The target is an AraC effector-binding domain-containing protein from Methylosinus.

Target sequence: MNVEIIEQAAIRAHALAHEGAVATIPETWARLWRWHERAGLAGSPLCPIGVSYDDPEAECGFRYYAGLFFPAGFEGAGDLRILDIPGGRYASYRHVGPYSDIAGAFQNLYGEWLPSSGHEPDDRPALEIYRNTPCDTPAERLVTDLLVPVREG

Starting minibinder: SSSSAARFSADAISLIALYIYLPMTLHFGGYDDPDIEEIEELFKSLKGKSQEERQKKVDEFIEKYLS

Computed backbone of the complex, before any changes:
């Protein structure tokens, strides 16, 4: 797998904090999509972004955000939280292809690449950035960036 | 500071990807109202399974709604 060490700019996302059991994450995403529909932003470029602070098996809670990033900018606030995701050094895997392959790519990134890479993850969140969506992009051209925050060397 | 601590196992992070994959695929397939109890039951059935088998079961669940 091709992983690139990049300097990622900080991301300002408009997000919902996930509340409740991990299995209800789909409901959090449904609420985010309903917000987007009500905001009248159809046709504006957007990148859905998954923001994972904690292992889903964490005993002291699971911090997760379902978010939208607007590359062209967005000035309204609405009912969403503004989530400022730190920039800096990330290990980035660019996944090109169907969403069904992403979970396997994440498993390989964390289980195979990261342990042998010489890089140490830091306490910034892991990111899943959807650079385009099936709205106008066929499955074989979908681009999803998987970002692991890594310590500055 | 916790910068050198492991944040996720490979198994845990791949499950997070499935929690995102499911609602993303349903949403762009036109279905935004998943049954939370069915999803909990699905994820319970994934325990102890390989990533490949987990993916297959999630895909079968999605096809139930989008077919």
């Amino acid at each position: 797998m091709n992983v690139e060490i990049i300097e990622q700019a900080a991301i300002r996302a408009h997000a919902l904090a996930h509340e409740g059991a991990v299995a209800t994450i789909p409901e959090t995403w449904a609420r985010l999509w309903r917000w987007h529909e009500r905001a009248g932003l159809a046709g504006s470029p957007l990148c859905p972004i998954g923001v994972s602070y904690d292992d889903p098996e964490a005993e002291c809670g699971f911090r997760y955000y379902a978010g939208l990033f607007f590359p062209a900018g967005f000035e309204g606030a609405g009912d969403l939280r503004i989530l400022d995701i730190p920039g800096g050094r990330y290990a980035s895997y660019r996944h090109v292809g169907p969403y069904s392959d992403i979970a396997g790519a994440f498993q390989n990134l964390y289980g195979e690449w990261l342990p042998s890479s010489g890089h140490e993850p830091d306490d910034r969140p892991a990111l899943e950035i959807y650079r385009n969506t099936p709205c106008d992009t066929p499955a074989e051209r979908l681009v999803t960036d998987l970002l692991v925050p890594v310590r500055e060397g | 500071s916790s910068s050198s601590a492991a944040r996720f196992s490979a198994d845990a992070i791949s499950l997070i990807a499935l929690y995102i994959y499911l609602p993303m695929t349903l949403h762009f397939g036109g279905y935004d109202d998943p049954d939370i109890e069915e999803i909990e039951e699905l994820f319970k059935s994934l325990k102890g399974k390989s990533q490949e088998e987990r993916q297959k079961k999630v895909d079968e669940f999605i096809e139930k709604y989008l077919s």

All structures and binding effects described here are predicted by computer, not measured in a lab.

What happens with A12R+Q51L? The binder's A12, in helix 1, touches target P56, while its Q51, in helix 3, meets target A103 and Q107.

Prediction: The candidate ranks far worse, so the starting sequence remains the working design. No reliable bound structure emerges. Arginine may be too bulky beside target P56, but the two changes cannot be separated.

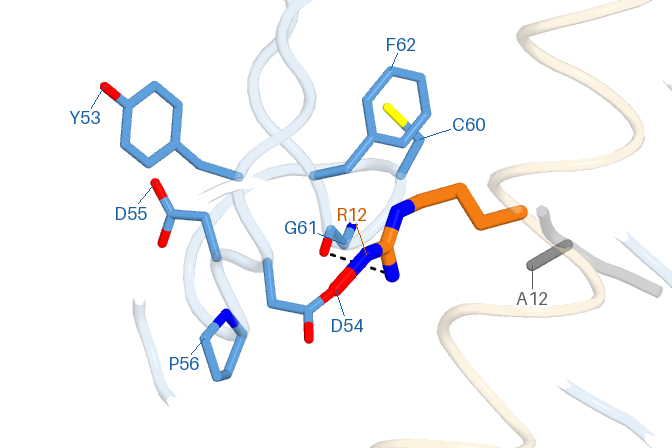
Binder change A12R, with the old side chain in gray, the new one in orange and target residues including D55, P56 and F62 in blue. In every panel, a dashed line is a polar contact in that particular model; the description keeps to bonds found in a majority of the models.

How does I13M fare, in helix 1, where isoleucine rests against target F106 and Y110?

Prediction: Predicted affinity increases, and I13M joins the working design. Methionine touches the same two rings, and its flexible, unbranched chain may fit them more comfortably.

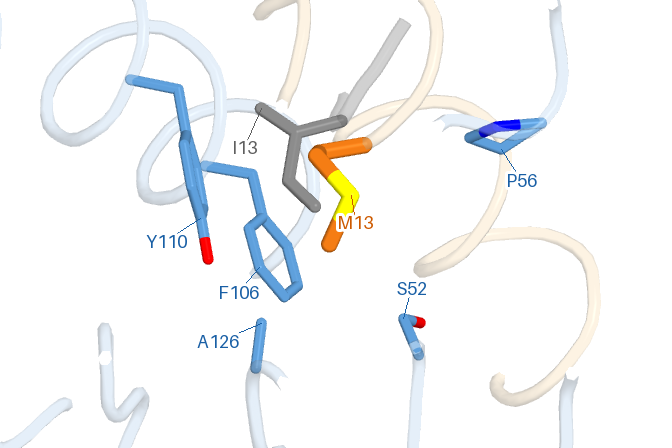
I13M beside target F106 and Y110.

What about Y19F+I20T in helix 1? The tyrosine contacts target V22, A23, I25 and P26, and the isoleucine meets target W29 and Y130.

Prediction: The pair ranks better and is kept. Binder F19 retains all those partners but I25, and T20 retains both. Binder I16 now reaches target I25 and Y64, and binder D11 hydrogen-bonds to target Q107, though helix 3 loses some contact. Smaller side chains may let helix 1 settle closer, but neither change can be credited alone.

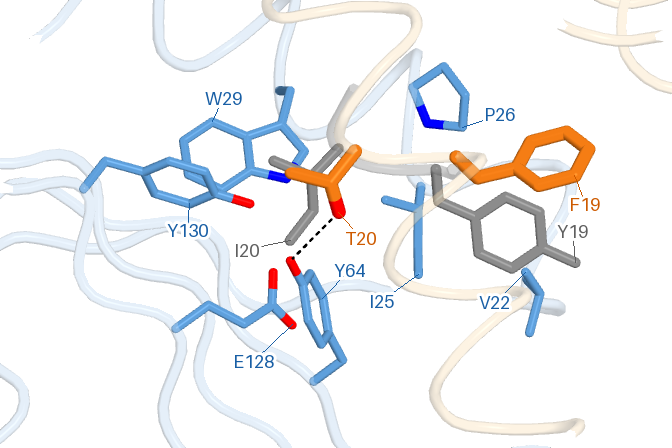
Y19F+I20T among target V22, P26, W29, Y64 and Y130.

What does Y21A+R54Q do? Binder Y21, in helix 1, lies against target Y99 and S100, while binder R54, in helix 3, has no lasting target contact.

Prediction: It is predicted to bind worse and is dropped. Alanine keeps target Y99 but loses S100, and new hydrogen bonds from binder S14 and Q55 do not make up the difference. The missing ring is a plausible cause, although R54Q may contribute.

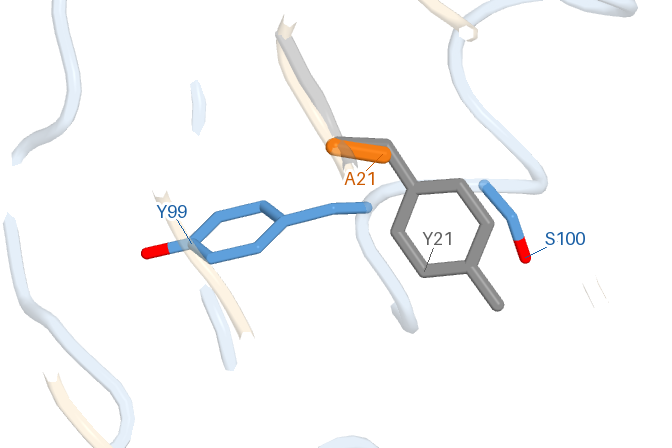
Y21A beside target Y99 and S100.

How about Q55K in helix 3, where glutamine hydrogen-bonds to the backbone of target S100?

Prediction: The ranking holds about steady, and the working design stays. Lysine touches target S100 without the hydrogen bond, suggesting that bond is dispensable.

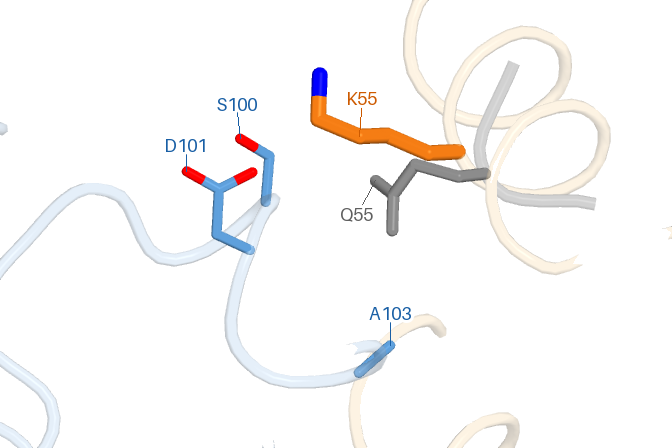
Q55K near target S100, D101 and A103.

What comes of L18F, which enlarges a helix 1 residue touching target A103?

Prediction: The change is predicted to diminish binding, so leucine stays. Phenylalanine meets the same partner, so the contacts offer no explanation, though a rigid ring may fit less easily.

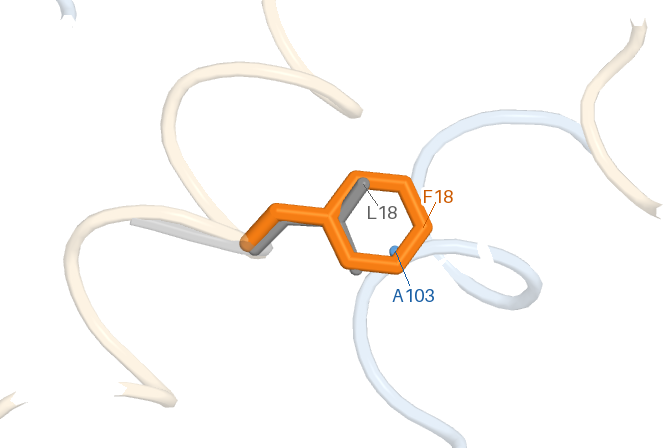
L18F beside target A103.

Where does Q51Y land, replacing a helix 3 glutamine that touches target Q107?

Prediction: It ranks about level and is set aside. Tyrosine reaches target G104 as well as Q107, while binder S9 loses its hydrogen bond to target D55.

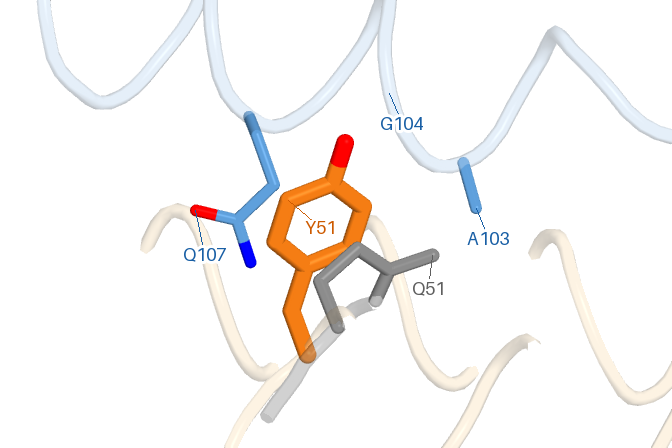
Q51Y near target A103, G104 and Q107.

What is the effect of R7A? This arginine in the binder's opening loop touches target D123 and hydrogen-bonds to the backbone of target Y53, D122 and R124.

Prediction: Predicted affinity is essentially unchanged, and arginine stays. Alanine gives up those bonds and only grazes target D55. Polar bonds in a loop compete with water, which may explain their small net value.

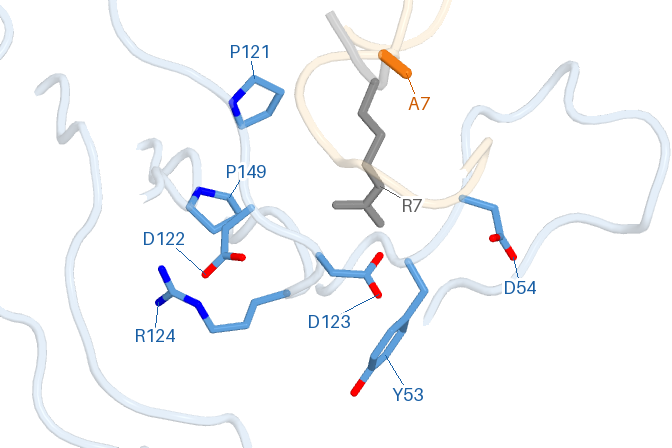
R7A near target Y53, D122, D123 and R124.

How does P23A do, replacing a helix 1 proline that sits against target P26 and W29?

Prediction: This is a predicted gain, and the working design now carries I13M+Y19F+I20T+P23A. Alanine keeps both partners. Nearby, target R34 trades a salt bridge with binder D33 for a hydrogen bond to the backbone of binder D32. The benefit may come from a steadier helix, since alanine supplies the backbone hydrogen-bond donor that proline lacks.

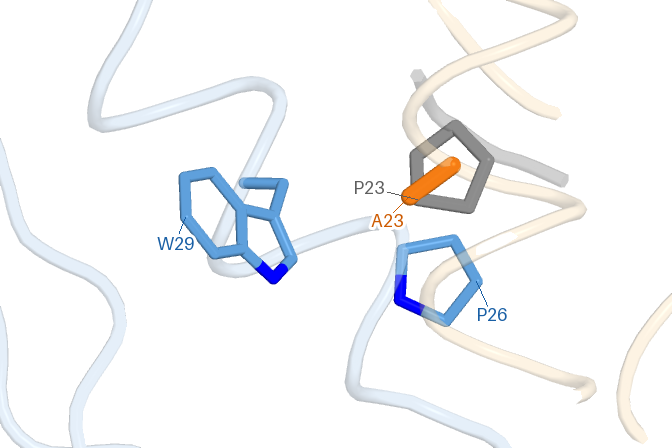
P23A beside target P26 and W29.

And S9T, at a loop residue whose backbone hydrogen-bonds to target D55?

Prediction: The result is roughly a tie, so serine remains. The bond survives, as might be expected when it does not involve the binder's side chain.

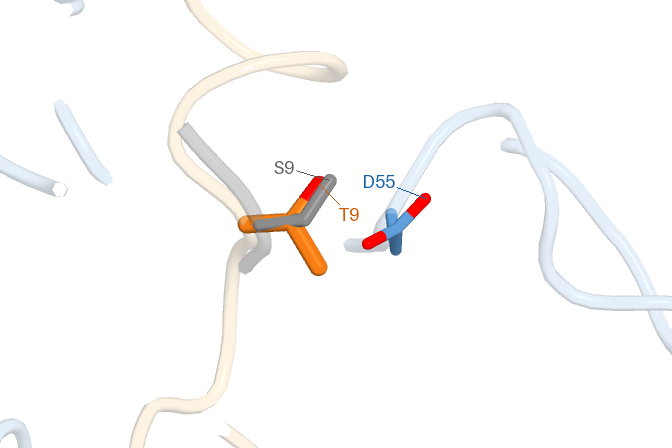
S9T beside target D55.

What follows from S2N, near the start of the binder, where serine only brushes target R151?

Prediction: Predicted binding hardly moves, and the change is left out. Asparagine just skims target E120, so this position probably contributes little.

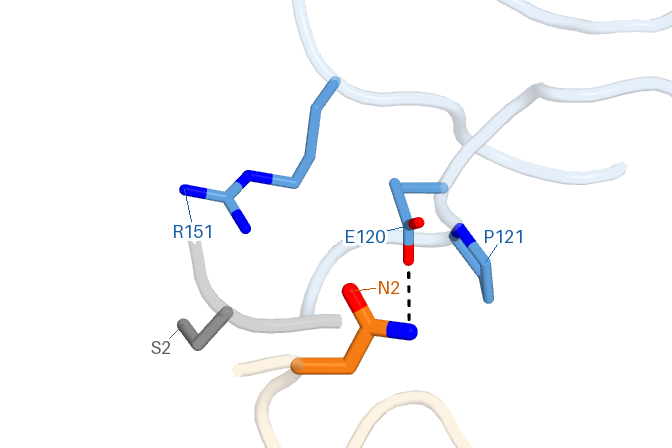
S2N near target E120, P121 and R151, with the old binder overlaid on the new pose.

What about the pair S2N+S14T? Binder S2 brushes target R151, while binder S14, in helix 1, touches target A103 and hydrogen-bonds to Q107.

Prediction: It ranks about the same and is not adopted. Asparagine finds no steady partner, and threonine keeps target A103 but loses the hydrogen bond. The binder's opening loop gains bonds to target D54 and loses others to Y53 and D55, perhaps an even trade.

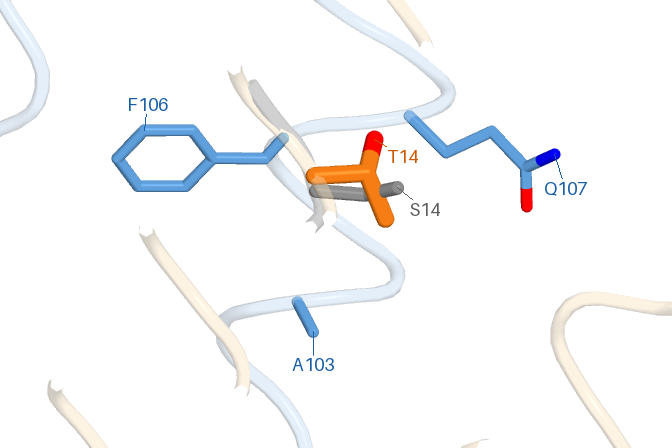
S14T near target A103, F106 and Q107.

How does I36R play out in helix 2, where isoleucine contacts target T24?

Prediction: There is no clear predicted gain or loss, and isoleucine stays. Arginine keeps target T24 and adds a salt bridge to E27. The cost of pulling water away from both charges may offset their attraction.

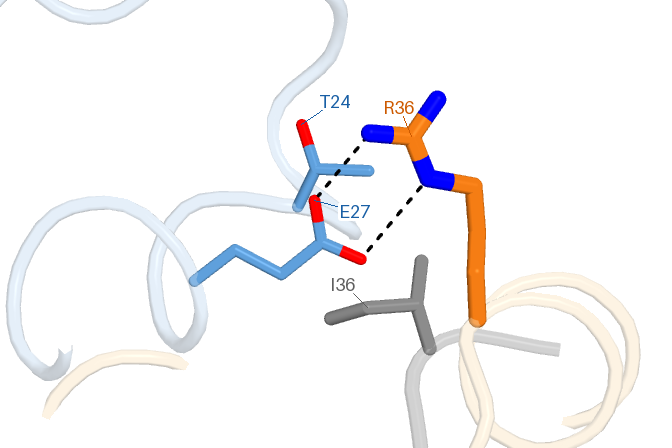
I36R beside target T24 and E27.

What happens with F8L+F19Q? Binder F8, in the opening loop, lies across target S52 through D55 and Y110, and binder F19 meets target V22, A23 and P26.

Prediction: The candidate ranks alongside the working design and is passed over. Leucine keeps only target D54 and Y110. Glutamine retains its partners and hydrogen-bonds to the backbone of target V22 and I25. Both changes could be neutral, or one could offset the other.

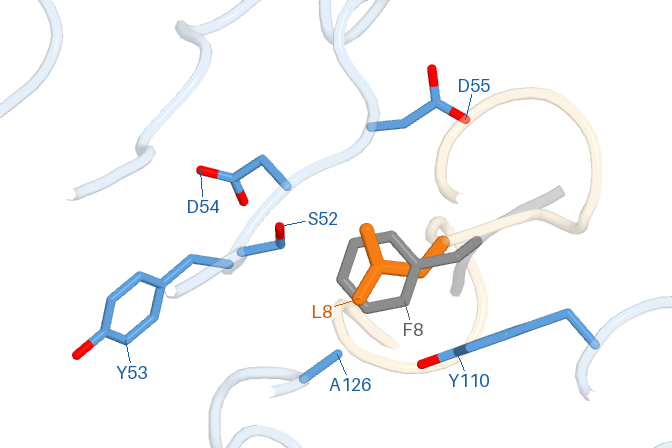
F8L among target S52, Y53, D54, D55 and Y110.

How does Q55K behave with P23A in place? The glutamine still hydrogen-bonds to the backbone of target S100.

Prediction: Again the ranking barely shifts, and glutamine remains. As before, lysine replaces the bond with simple contact, and binder D11 loses its bond to target Q107.

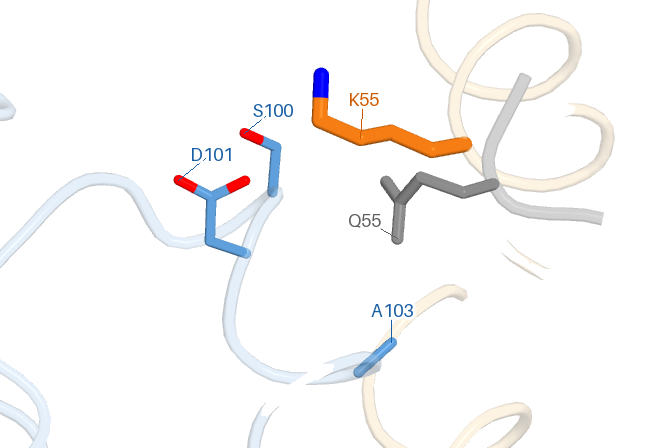
Q55K beside target S100, D101 and A103.

What does R7H+H27L bring? Binder R7 touches target D123 and bonds to the backbone of Y53, D122 and R124, while binder H27, in helix 1, leans on target W33.

Prediction: Predicted affinity decreases, and the pair is dropped. The new histidine only grazes target D55, while leucine still meets W33. Binder I16, T20 and M24 lose contact with target I25, W29 and P48, respectively. Since R7A shed the same bonds without a clear penalty, H27L may be disturbing the helix's fit, though neither change is tested alone.

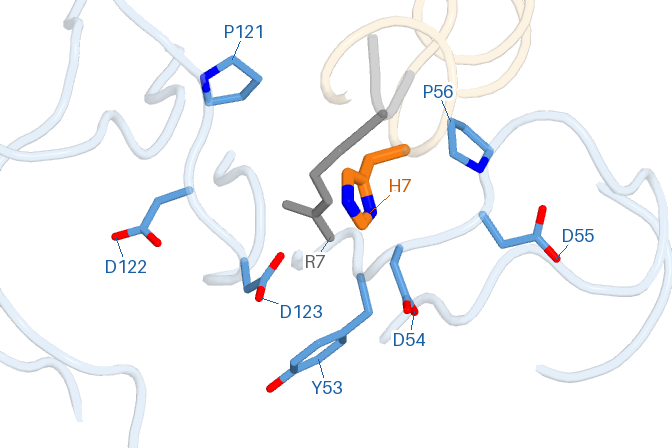
R7H near target Y53, D55, D122 and D123.

Where does I36H+Q55L rank? Binder I36 touches target T24, and binder Q55 bonds to the backbone of target S100.

Prediction: It comes out about even, leaving the working design as it is. Histidine hydrogen-bonds to target E27, and leucine rests against S100. Both binder positions appear to tolerate quite different chemistry.

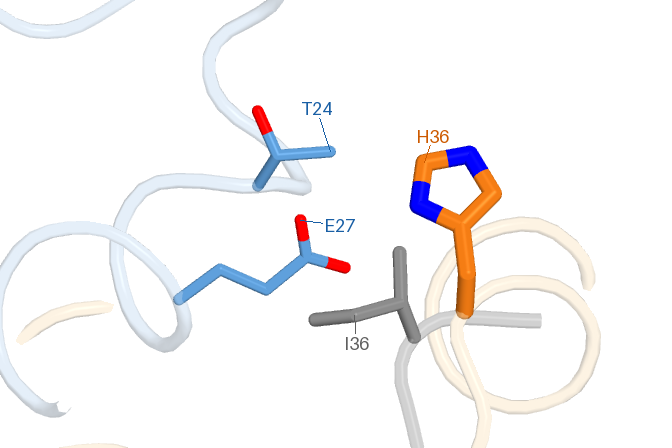
I36H beside target T24 and E27.

The best design is I13M+Y19F+I20T+P23A, which ranks far better than the start and has a confidently predicted interface.

Final sequence: SSSSAARFSADAMSLIALFTYLAMTLHFGGYDDPDIEEIEELFKSLKGKSQEERQKKVDEFIEKYLS

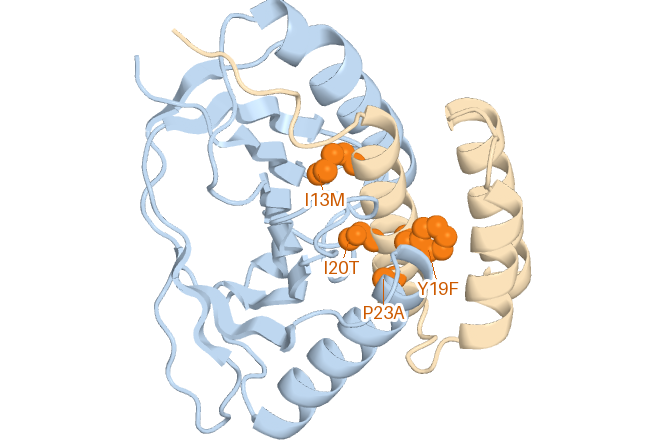
The final complex, with the target in pale blue, the binder in pale orange and side chains that differ from the start as orange spheres.

The predictions favor a binder whose helix 1 fits closely along the target's aromatic and nonpolar surface. The clearest preferences are methionine at binder position 13, against target F106 and Y110, and helix-friendly alanine at 23, against target P26 and W29. Binder F19 and T20 are favored as a pair. In the final model, the ring covers target V22, A23 and P26, while the threonine touches target W29 and Y130 and hydrogen-bonds to Y64. Nonpolar binder residues I16, A17, M24 and F28 also carry the interface, though no alternatives are tested.

The predictions argue against phenylalanine in place of binder L18. Less firmly, because the evidence comes from paired changes, they favor keeping the binder's small A12 and the rings of Y21 and H27. Extra polar bonds or contacts at binder positions 36 and 51 bring no clear predicted benefit, nor do the swaps at 2, 9 and 55. What this target appears to reward most is the shape and steadiness of helix 1.